Mutational analysis of a minibinder against the acylglycerol kinase DAGKc domain

The surface covered by the modelled binder was a largely helical patch, edged by loops and a strand, on the DAGKc domain of human mitochondrial acylglycerol kinase. It presented aliphatic side chains alongside polar and charged ones.

Target sequence: AQVKKATVFLNPAACKGKARTLFEKNAAPILHLSGMDVTIVKTDYEGQAKKLLELMENTDVIIVAGGDGTLQEVVTGVLRRTDEATFSKIPIGFIPLGETSSLSHTLFAESGNKVQHITDATLAIVKGETVPLDVLQIKGEK

Starting sequence of the 85-residue helical minibinder: SRALVRRFRRRLREAAAHPETDPERVFAMRREGARRLREAFGISREENADVLTEFVRRQGPAFSRMSLFERFINFNRFALARLSQ

Computed backbone of the complex, before any changes:
């Protein structure tokens, strides 16, 4: 049986430094229970996710856990790859761990608490409700 | 297969009697549990995700209070009961 590989890019500095705890308590358990083989890459500084995406090996799904800036770094990194045409077909999921996220507001109920938004986003990813890069690029470019 | 269901139920009962605290071993048990559910019931990843969604919603705030091992045991007990009807 084939196990779906998920690579999570986590910005632990998001949400005033609480992003790691929020992810580990509320998102990671759902991802693991879904049966995914989860690799978590914690970023140390601005721009790092972009560089890591340029060089990373293949995965079945990319999950961005952070704010809009982290998501933008990931999108940019994919677009800079020499094999971008094939790599950009990998689905991208977003778990909103930032203070404010326009994408989170667009995708989820406005009045839910942060924990509920995190769990809802994670469940959506597990169900396969991810967004192709082309859609994210259009919205990000405005 | 009923034989696979009985075997997984037995192994889950044995696991519950010897709680595991090493996170890496619990992660391995979670992956194995997901595989066993797919084999025993022939469900897709999408069907498994629906069962997981039901479990998380039924637990509400209690889900976040469970340990890693408790979530593994409780989810698989729920899934076995839900899929065995």
């Amino acid at each position: 049986a084939q196990v779906k590989k998920a690579t999570v890019f986590l910005n632990p500095a998001a949400c005033k430094g609480k992003a790691r705890t929020l992810f580990e308590k509320n998102a990671a358990p759902i991802l693991h229970l879904s049966g995914m083989d989860v690799t978590i890459v914690k970023t140390d500084y601005e721009g790092q996710a972009k560089k890591l995406l340029e060089l990373m090996e293949n995965t079945d799904v990319i999950i961005v856990a952070g704010g809009d800036g982290t998501l933008q770094e990931v999108v940019t990194g994919v677009l800079r790859r020499t094999d971008e045409a094939t790599f950009s077909k990998i689905p991208i999921g977003f778990i909103p761990l930032g203070e404010t996220s326009s994408l989170s507001h667009t995708l989820f109920a406005e009045s839910g608490n942060k924990v509920q938004h995190i769990t809802d986003a994670t469940l959506a990813i597990v169900k396969g409700e991810t967004v192709p890069l082309d859609v994210l690029q259009i919205k990000g470019e405005k | 297969s009923r034989a696979l269901v009985r075997r997984f139920r037995r192994r889950l009962r044995e696991a519950a009697a010897h709680p595991e605290t090493d996170p890496e071993r619990v992660f391995a048990m979670r992956r194995e549990g997901a595989r066993r559910l797919r084999e025993a019931f022939g469900i897709s990843r999408e069907e498994n995700a629906d069962v997981l969604t039901e479990f998380v919603r039924r637990q509400g705030p209690a889900f976040s209070r469970m340990s890693l091992f408790e979530r593994f045991i409780n989810f698989n007990r729920f899934a076995l009961a839900r899929l065995s009807q």

All structures and binding outcomes were computational estimates, and none was measured experimentally. Each variant was made from, and compared with, the parent sequence, meaning the best-ranked design at that point. All mutations were in the binder.

(1) T53Y, in helix 3, was predicted to be deleterious. Neither the starting design nor this variant could be placed reliably on the target, so the cost of exchanging a small side chain for a large aromatic one could not be traced to any contact. The starting design remained the parent sequence.

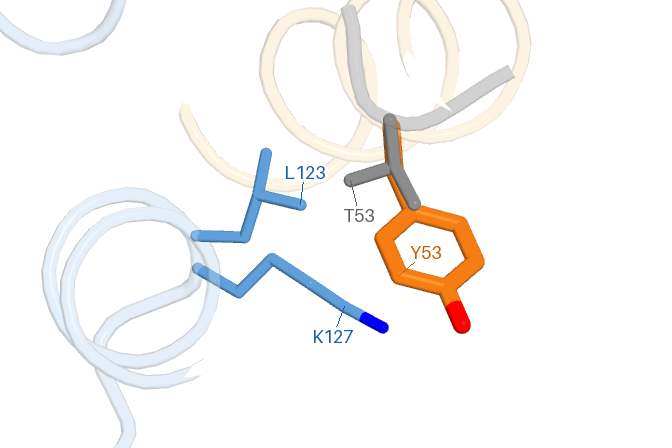
T53Y near target L123 and K127, with the old side chain in gray, the new one in orange and target residues in blue. The close-ups each come from a single predicted structure, whose polar contacts are dashed; the description keeps to bonds found in a majority of the models.

(2) R38M, in helix 2, ranked better and was carried forward. The binder now had a defined position on the target, although M38 itself made no persistent contact there. Replacing a charged side chain with a hydrophobic one may have helped indirectly, but the contacts did not reveal how.

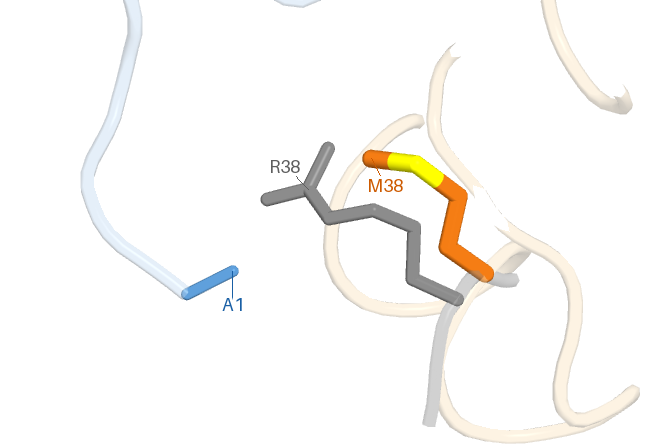
R38M shown with target A1.

(3) The combination of A34Q in helix 2, R45Y in helix 3 and R71E in helix 5 ranked far worse. In the parent sequence, A34 grazed target L33, S34 and G35, while R45 hydrogen-bonded to the backbone of target Q2 and lay against K4. Binder R71 hydrogen-bonded to the backbone of target K25 and rested on P29. The variant had no reliable binding mode. Loss of the arginine hydrogen-bond donors or crowding at position 34 could have contributed, but their effects were not separable.

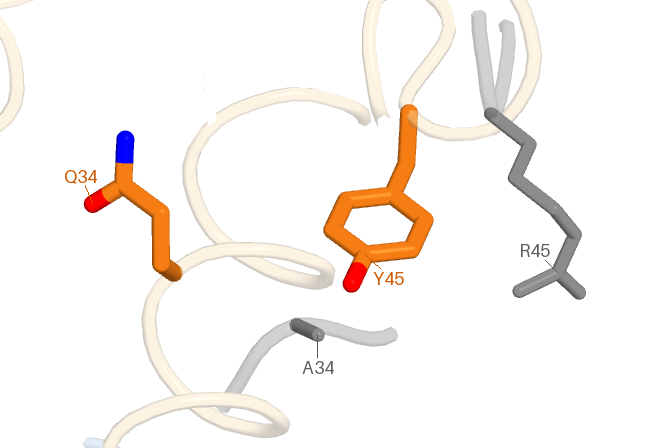
R45Y and A34Q, with the parent binder superimposed on the variant's pose and no target residue near enough to show.

(4) R45S alone was predicted to be strongly deleterious. Whereas arginine had reached target Q2 and K4, the serine variant could not be docked with confidence. Serine can form hydrogen bonds, but it was probably too short to span the distance from helix 3 to this target loop.

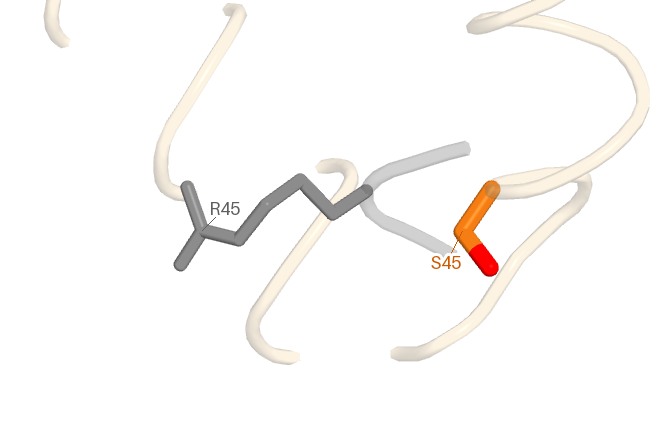
R45S, with the parent binder overlaid on the variant's pose and no target residue within drawing range.

(5) R31L, in helix 2, was predicted to be neutral and was not retained. Arginine had lain against target D37, and leucine instead met target V3 and G35. Elsewhere, binder R30 gained a hydrogen bond to target H32, and binder R35 and M38 settled against target V3 and A1, respectively. Binder T53 lost its contact with target L123. These gains and losses appeared to offset one another.

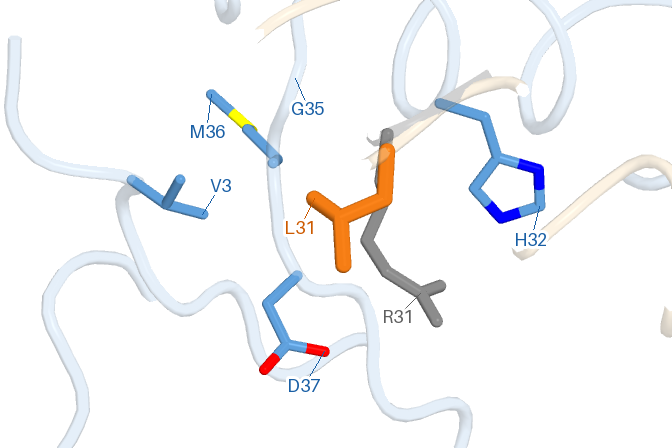
R31L among target V3, H32, G35, M36 and D37.

(6) With R45V, the design ranked far worse. The arginine contacts with target Q2 and K4 gave way to a complex with no dependable arrangement. Valine is short and its side chain cannot donate a hydrogen bond. Taken with R45S, this suggested that neither a small polar nor a small hydrophobic residue could replace the reach and charge of arginine.

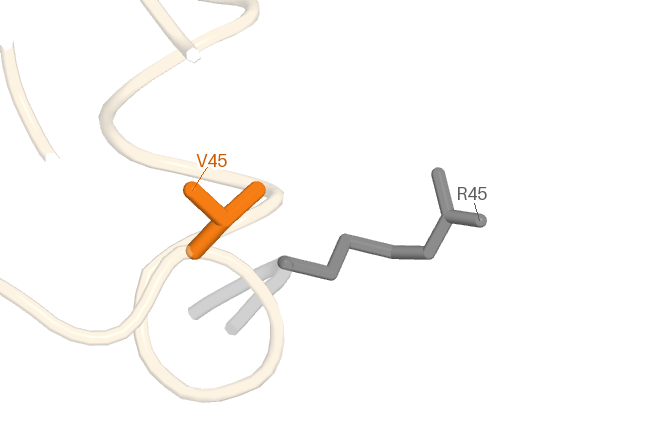
R45V, with the parent binder aligned to the variant's pose and no target residue close enough to appear.

(7) A34T, in helix 2, left the ranking about the same, and the parent sequence was kept. Alanine had only brushed target L33, S34 and G35, whereas threonine hydrogen-bonded to the L33 backbone and packed against G35. Binder R30 also gained hydrogen bonds to target H32 and the M36 backbone. However, binder R45 lost its bond to target Q2, and binder L52 lost contact with target I30. The added polar contacts thus seemed to be an exchange with no net benefit.

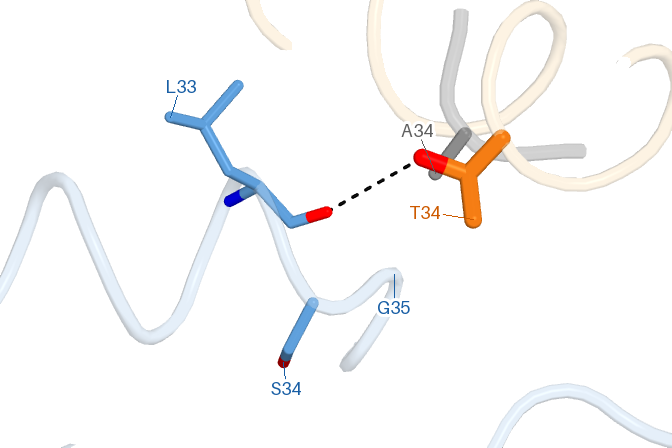
A34T beside target L33, S34 and G35.

(8) The charge reversal E46R, in helix 3, was predicted to be beneficial and joined R38M in the parent sequence. Glutamate had made no lasting target contact, while arginine lay along target K127. Both side chains are positive, so this was packing rather than a salt bridge. Removing a negative charge near target E129 may also have helped.

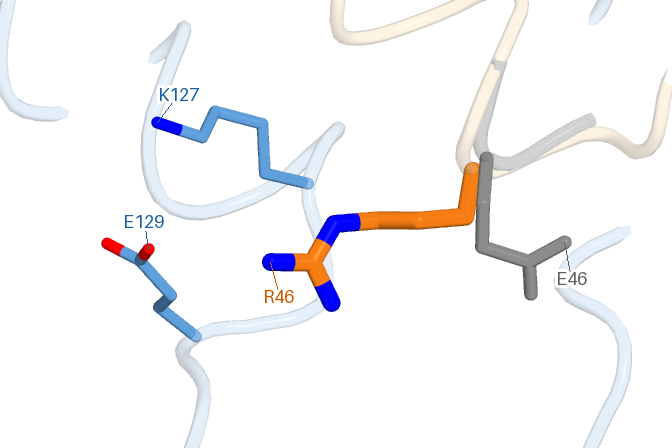
E46R with target K127 and E129.

(9) R46D and D50E in helix 3, together with F63L in helix 4, were predicted to be strongly deleterious. Beforehand, R46 had packed against target K127, D50 had skimmed the same lysine, and F63 had covered the hydrophobic target residues P29, I30 and L33. Afterwards, the binder's placement was uncertain. An acidic residue at position 46 and reduced hydrophobic coverage at position 63 were both plausible causes, but this variant isolated neither.

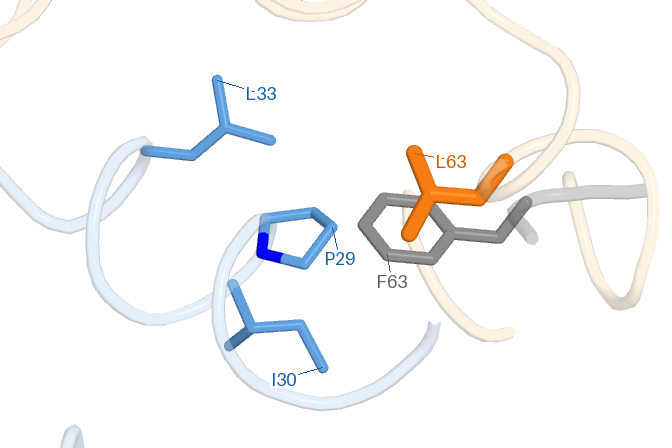
F63L with target P29, I30 and L33.

(10) T53F ranked far worse than the parent sequence. Threonine had rested against target L123, and with phenylalanine no trustworthy pose was obtained. Although leucine is a natural partner for a hydrophobic ring, both aromatic substitutions at this position were unfavorable, suggesting too little room between helix 3 and the target.

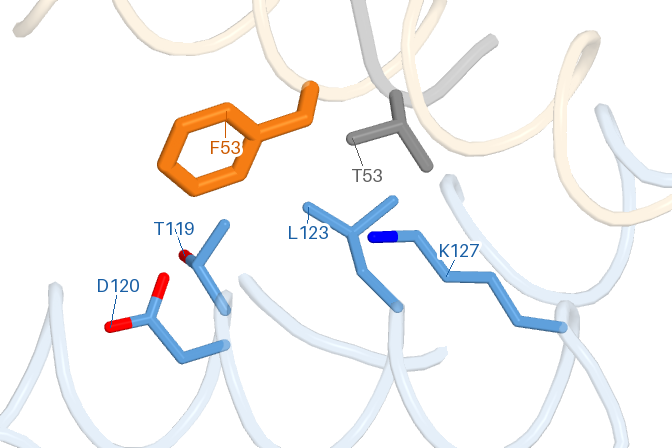
T53F near target T119, D120, L123 and K127.

(11) F63K, in helix 4, was predicted to be deleterious. Lysine kept none of the ring's contacts with target P29, I30 and L33. The hydrogen bond from binder S64 to target N26 was also lost, as was the packing of binder R71 against target P29. New contacts from binder R30 to target P29 and binder M38 to target A1 did not compensate, nor did a salt bridge between binder R31 and target D37. A charged side chain was presumably ill suited to this nonpolar patch.

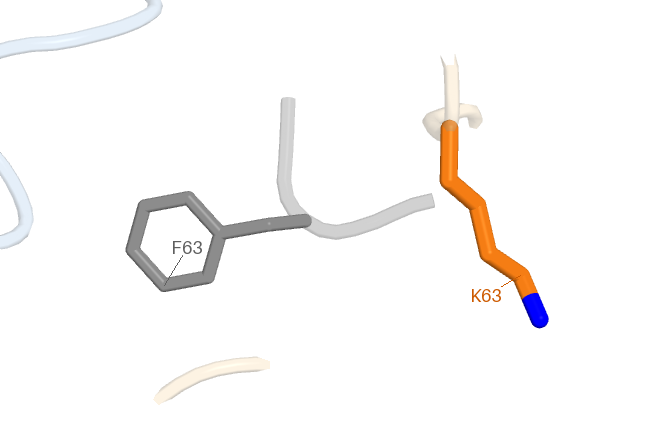
F63K, with the parent binder superimposed on the variant's pose and no target residue near enough to draw.

(12) Truncating the same residue, F63A, also ranked worse. Alanine made no sustained contact with the target, and binder S64 again lost its bond to target N26, although binder R30 and R35 picked up contacts with target P29 and V3, respectively. Because alanine adds no charge, loss of the large hydrophobic ring was the likelier explanation common to both substitutions.

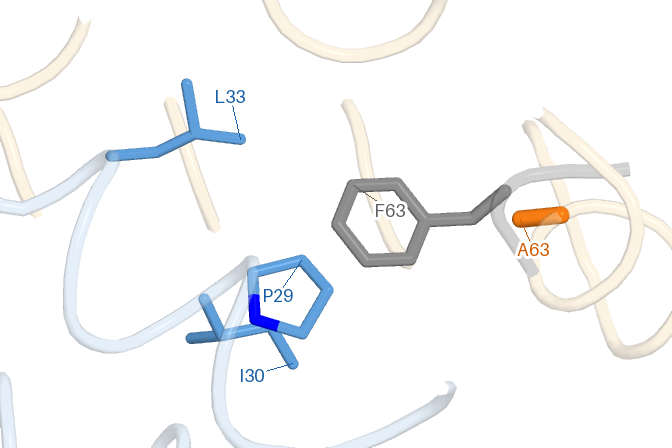
F63A shown with target P29, I30 and L33.

(13) On its own, R46D was predicted to be deleterious. The packing of arginine against target K127 dwindled to a marginal contact, and a new salt bridge between binder R31 and target D37 did not make up the difference. Both acidic residues had now ranked below arginine here, consistent with repulsion from target E129. The penalty was smaller than in variant 9, implying that D50E, F63L or both had added to that loss.

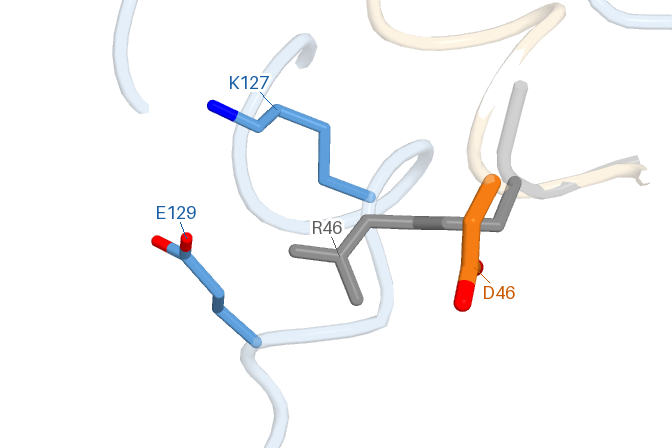
R46D with target K127 and E129.

(14) The conservative mutation R71K, in helix 5, ranked far better and was carried forward. In this parent sequence, arginine lay against target P29 without its earlier hydrogen bond to the K25 backbone. Lysine kept the packing and formed that bond, and binder N48 gained a hydrogen bond to the backbone of target L33. Meanwhile, binder R46 ceased to pack against target K127, and binder F63 against target P29 and L33. The shorter amine-bearing side chain may have let the binder settle into a position better suited to backbone hydrogen bonding.

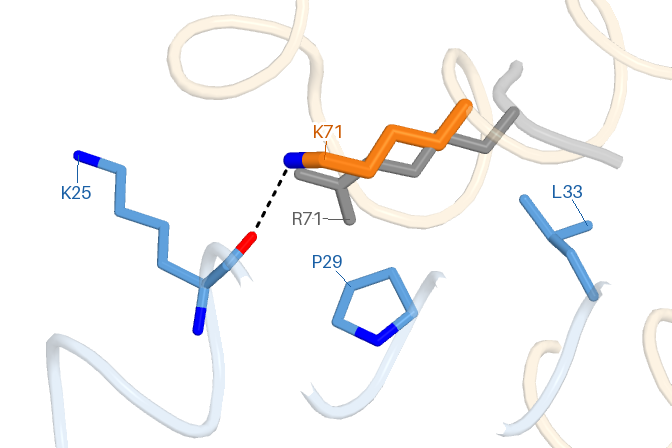
R71K near target K25, P29 and L33.

(15) R31L in helix 2, R46K in helix 3 and L68W in helix 5 were jointly predicted to be beneficial, and all were retained. L31 gave up the salt bridge that arginine had been making with target D37 and only grazed that residue. K46, like the arginine before it, lightly touched target K127. Leucine at position 68 had scarcely reached target E24 and P29, whereas tryptophan lay across P29, H32 and L33. Binder F27 lost its contact with target H32. The broad indole ring was a plausible source of the gain, particularly as R31L had been neutral in an earlier background, but L68W was not tested alone.

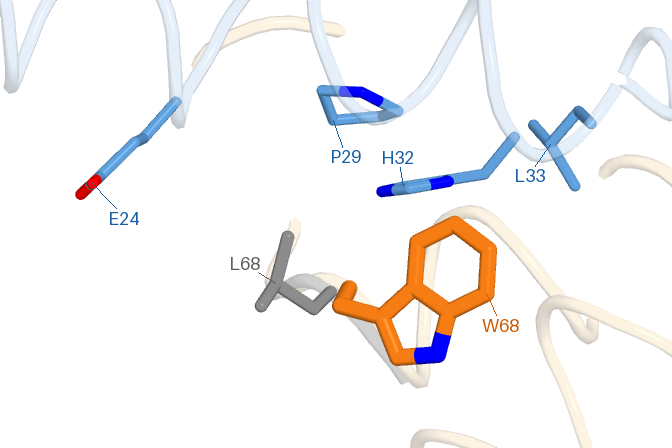
L68W with target E24, P29, H32 and L33.

Variant 15 was the best design overall. It carried R31L, R38M, E46K, L68W and R71K relative to the starting design, ranked far better than that design, and had a confidently predicted interface.

Final sequence: SRALVRRFRRRLREAAAHPETDPERVFAMRLEGARRLMEAFGISRKENADVLTEFVRRQGPAFSRMSWFEKFINFNRFALARLSQ

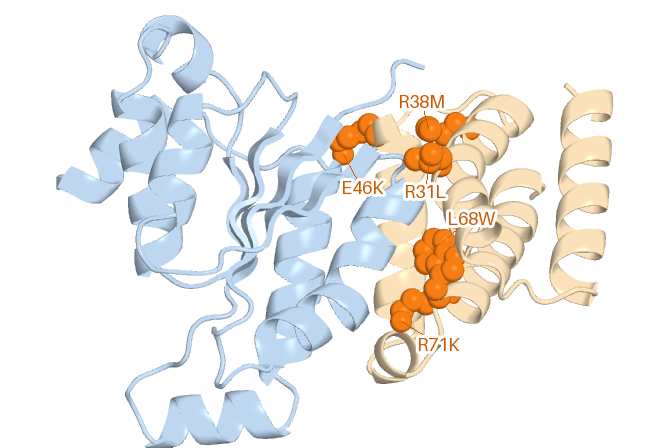
The final complex, with the target in pale blue, the binder in pale orange and side chains that differ from the start as orange spheres.

Overall, the predictions favored hydrophobic coverage of the target's helices. In the final model, binder L52, V56, F63, W68 and F75 together covered target P29, I30 and L33, with F63 also reaching T119. The small binder residue A49 fitted against target V126 and K127, and binder T53 against target L123. Phenylalanine was preferred to lysine or alanine at position 63, whereas threonine was preferred to an aromatic ring at position 53.

Around this core, the models favored polar side chains able to reach the target backbone: binder R45 to Q2 and G35, N48 to L33, and K71 to K25, with lysine much preferred to arginine at position 71. Binder S64 added a hydrogen bond to target N26. Methionine ranked above arginine at position 38, and the best designs had a basic residue at position 46, while added contacts from positions 31 and 34 brought no gain by themselves. The predictions argued against shortening R45, placing an acid at position 46, adding aromatic bulk at position 53 or removing the ring of F63.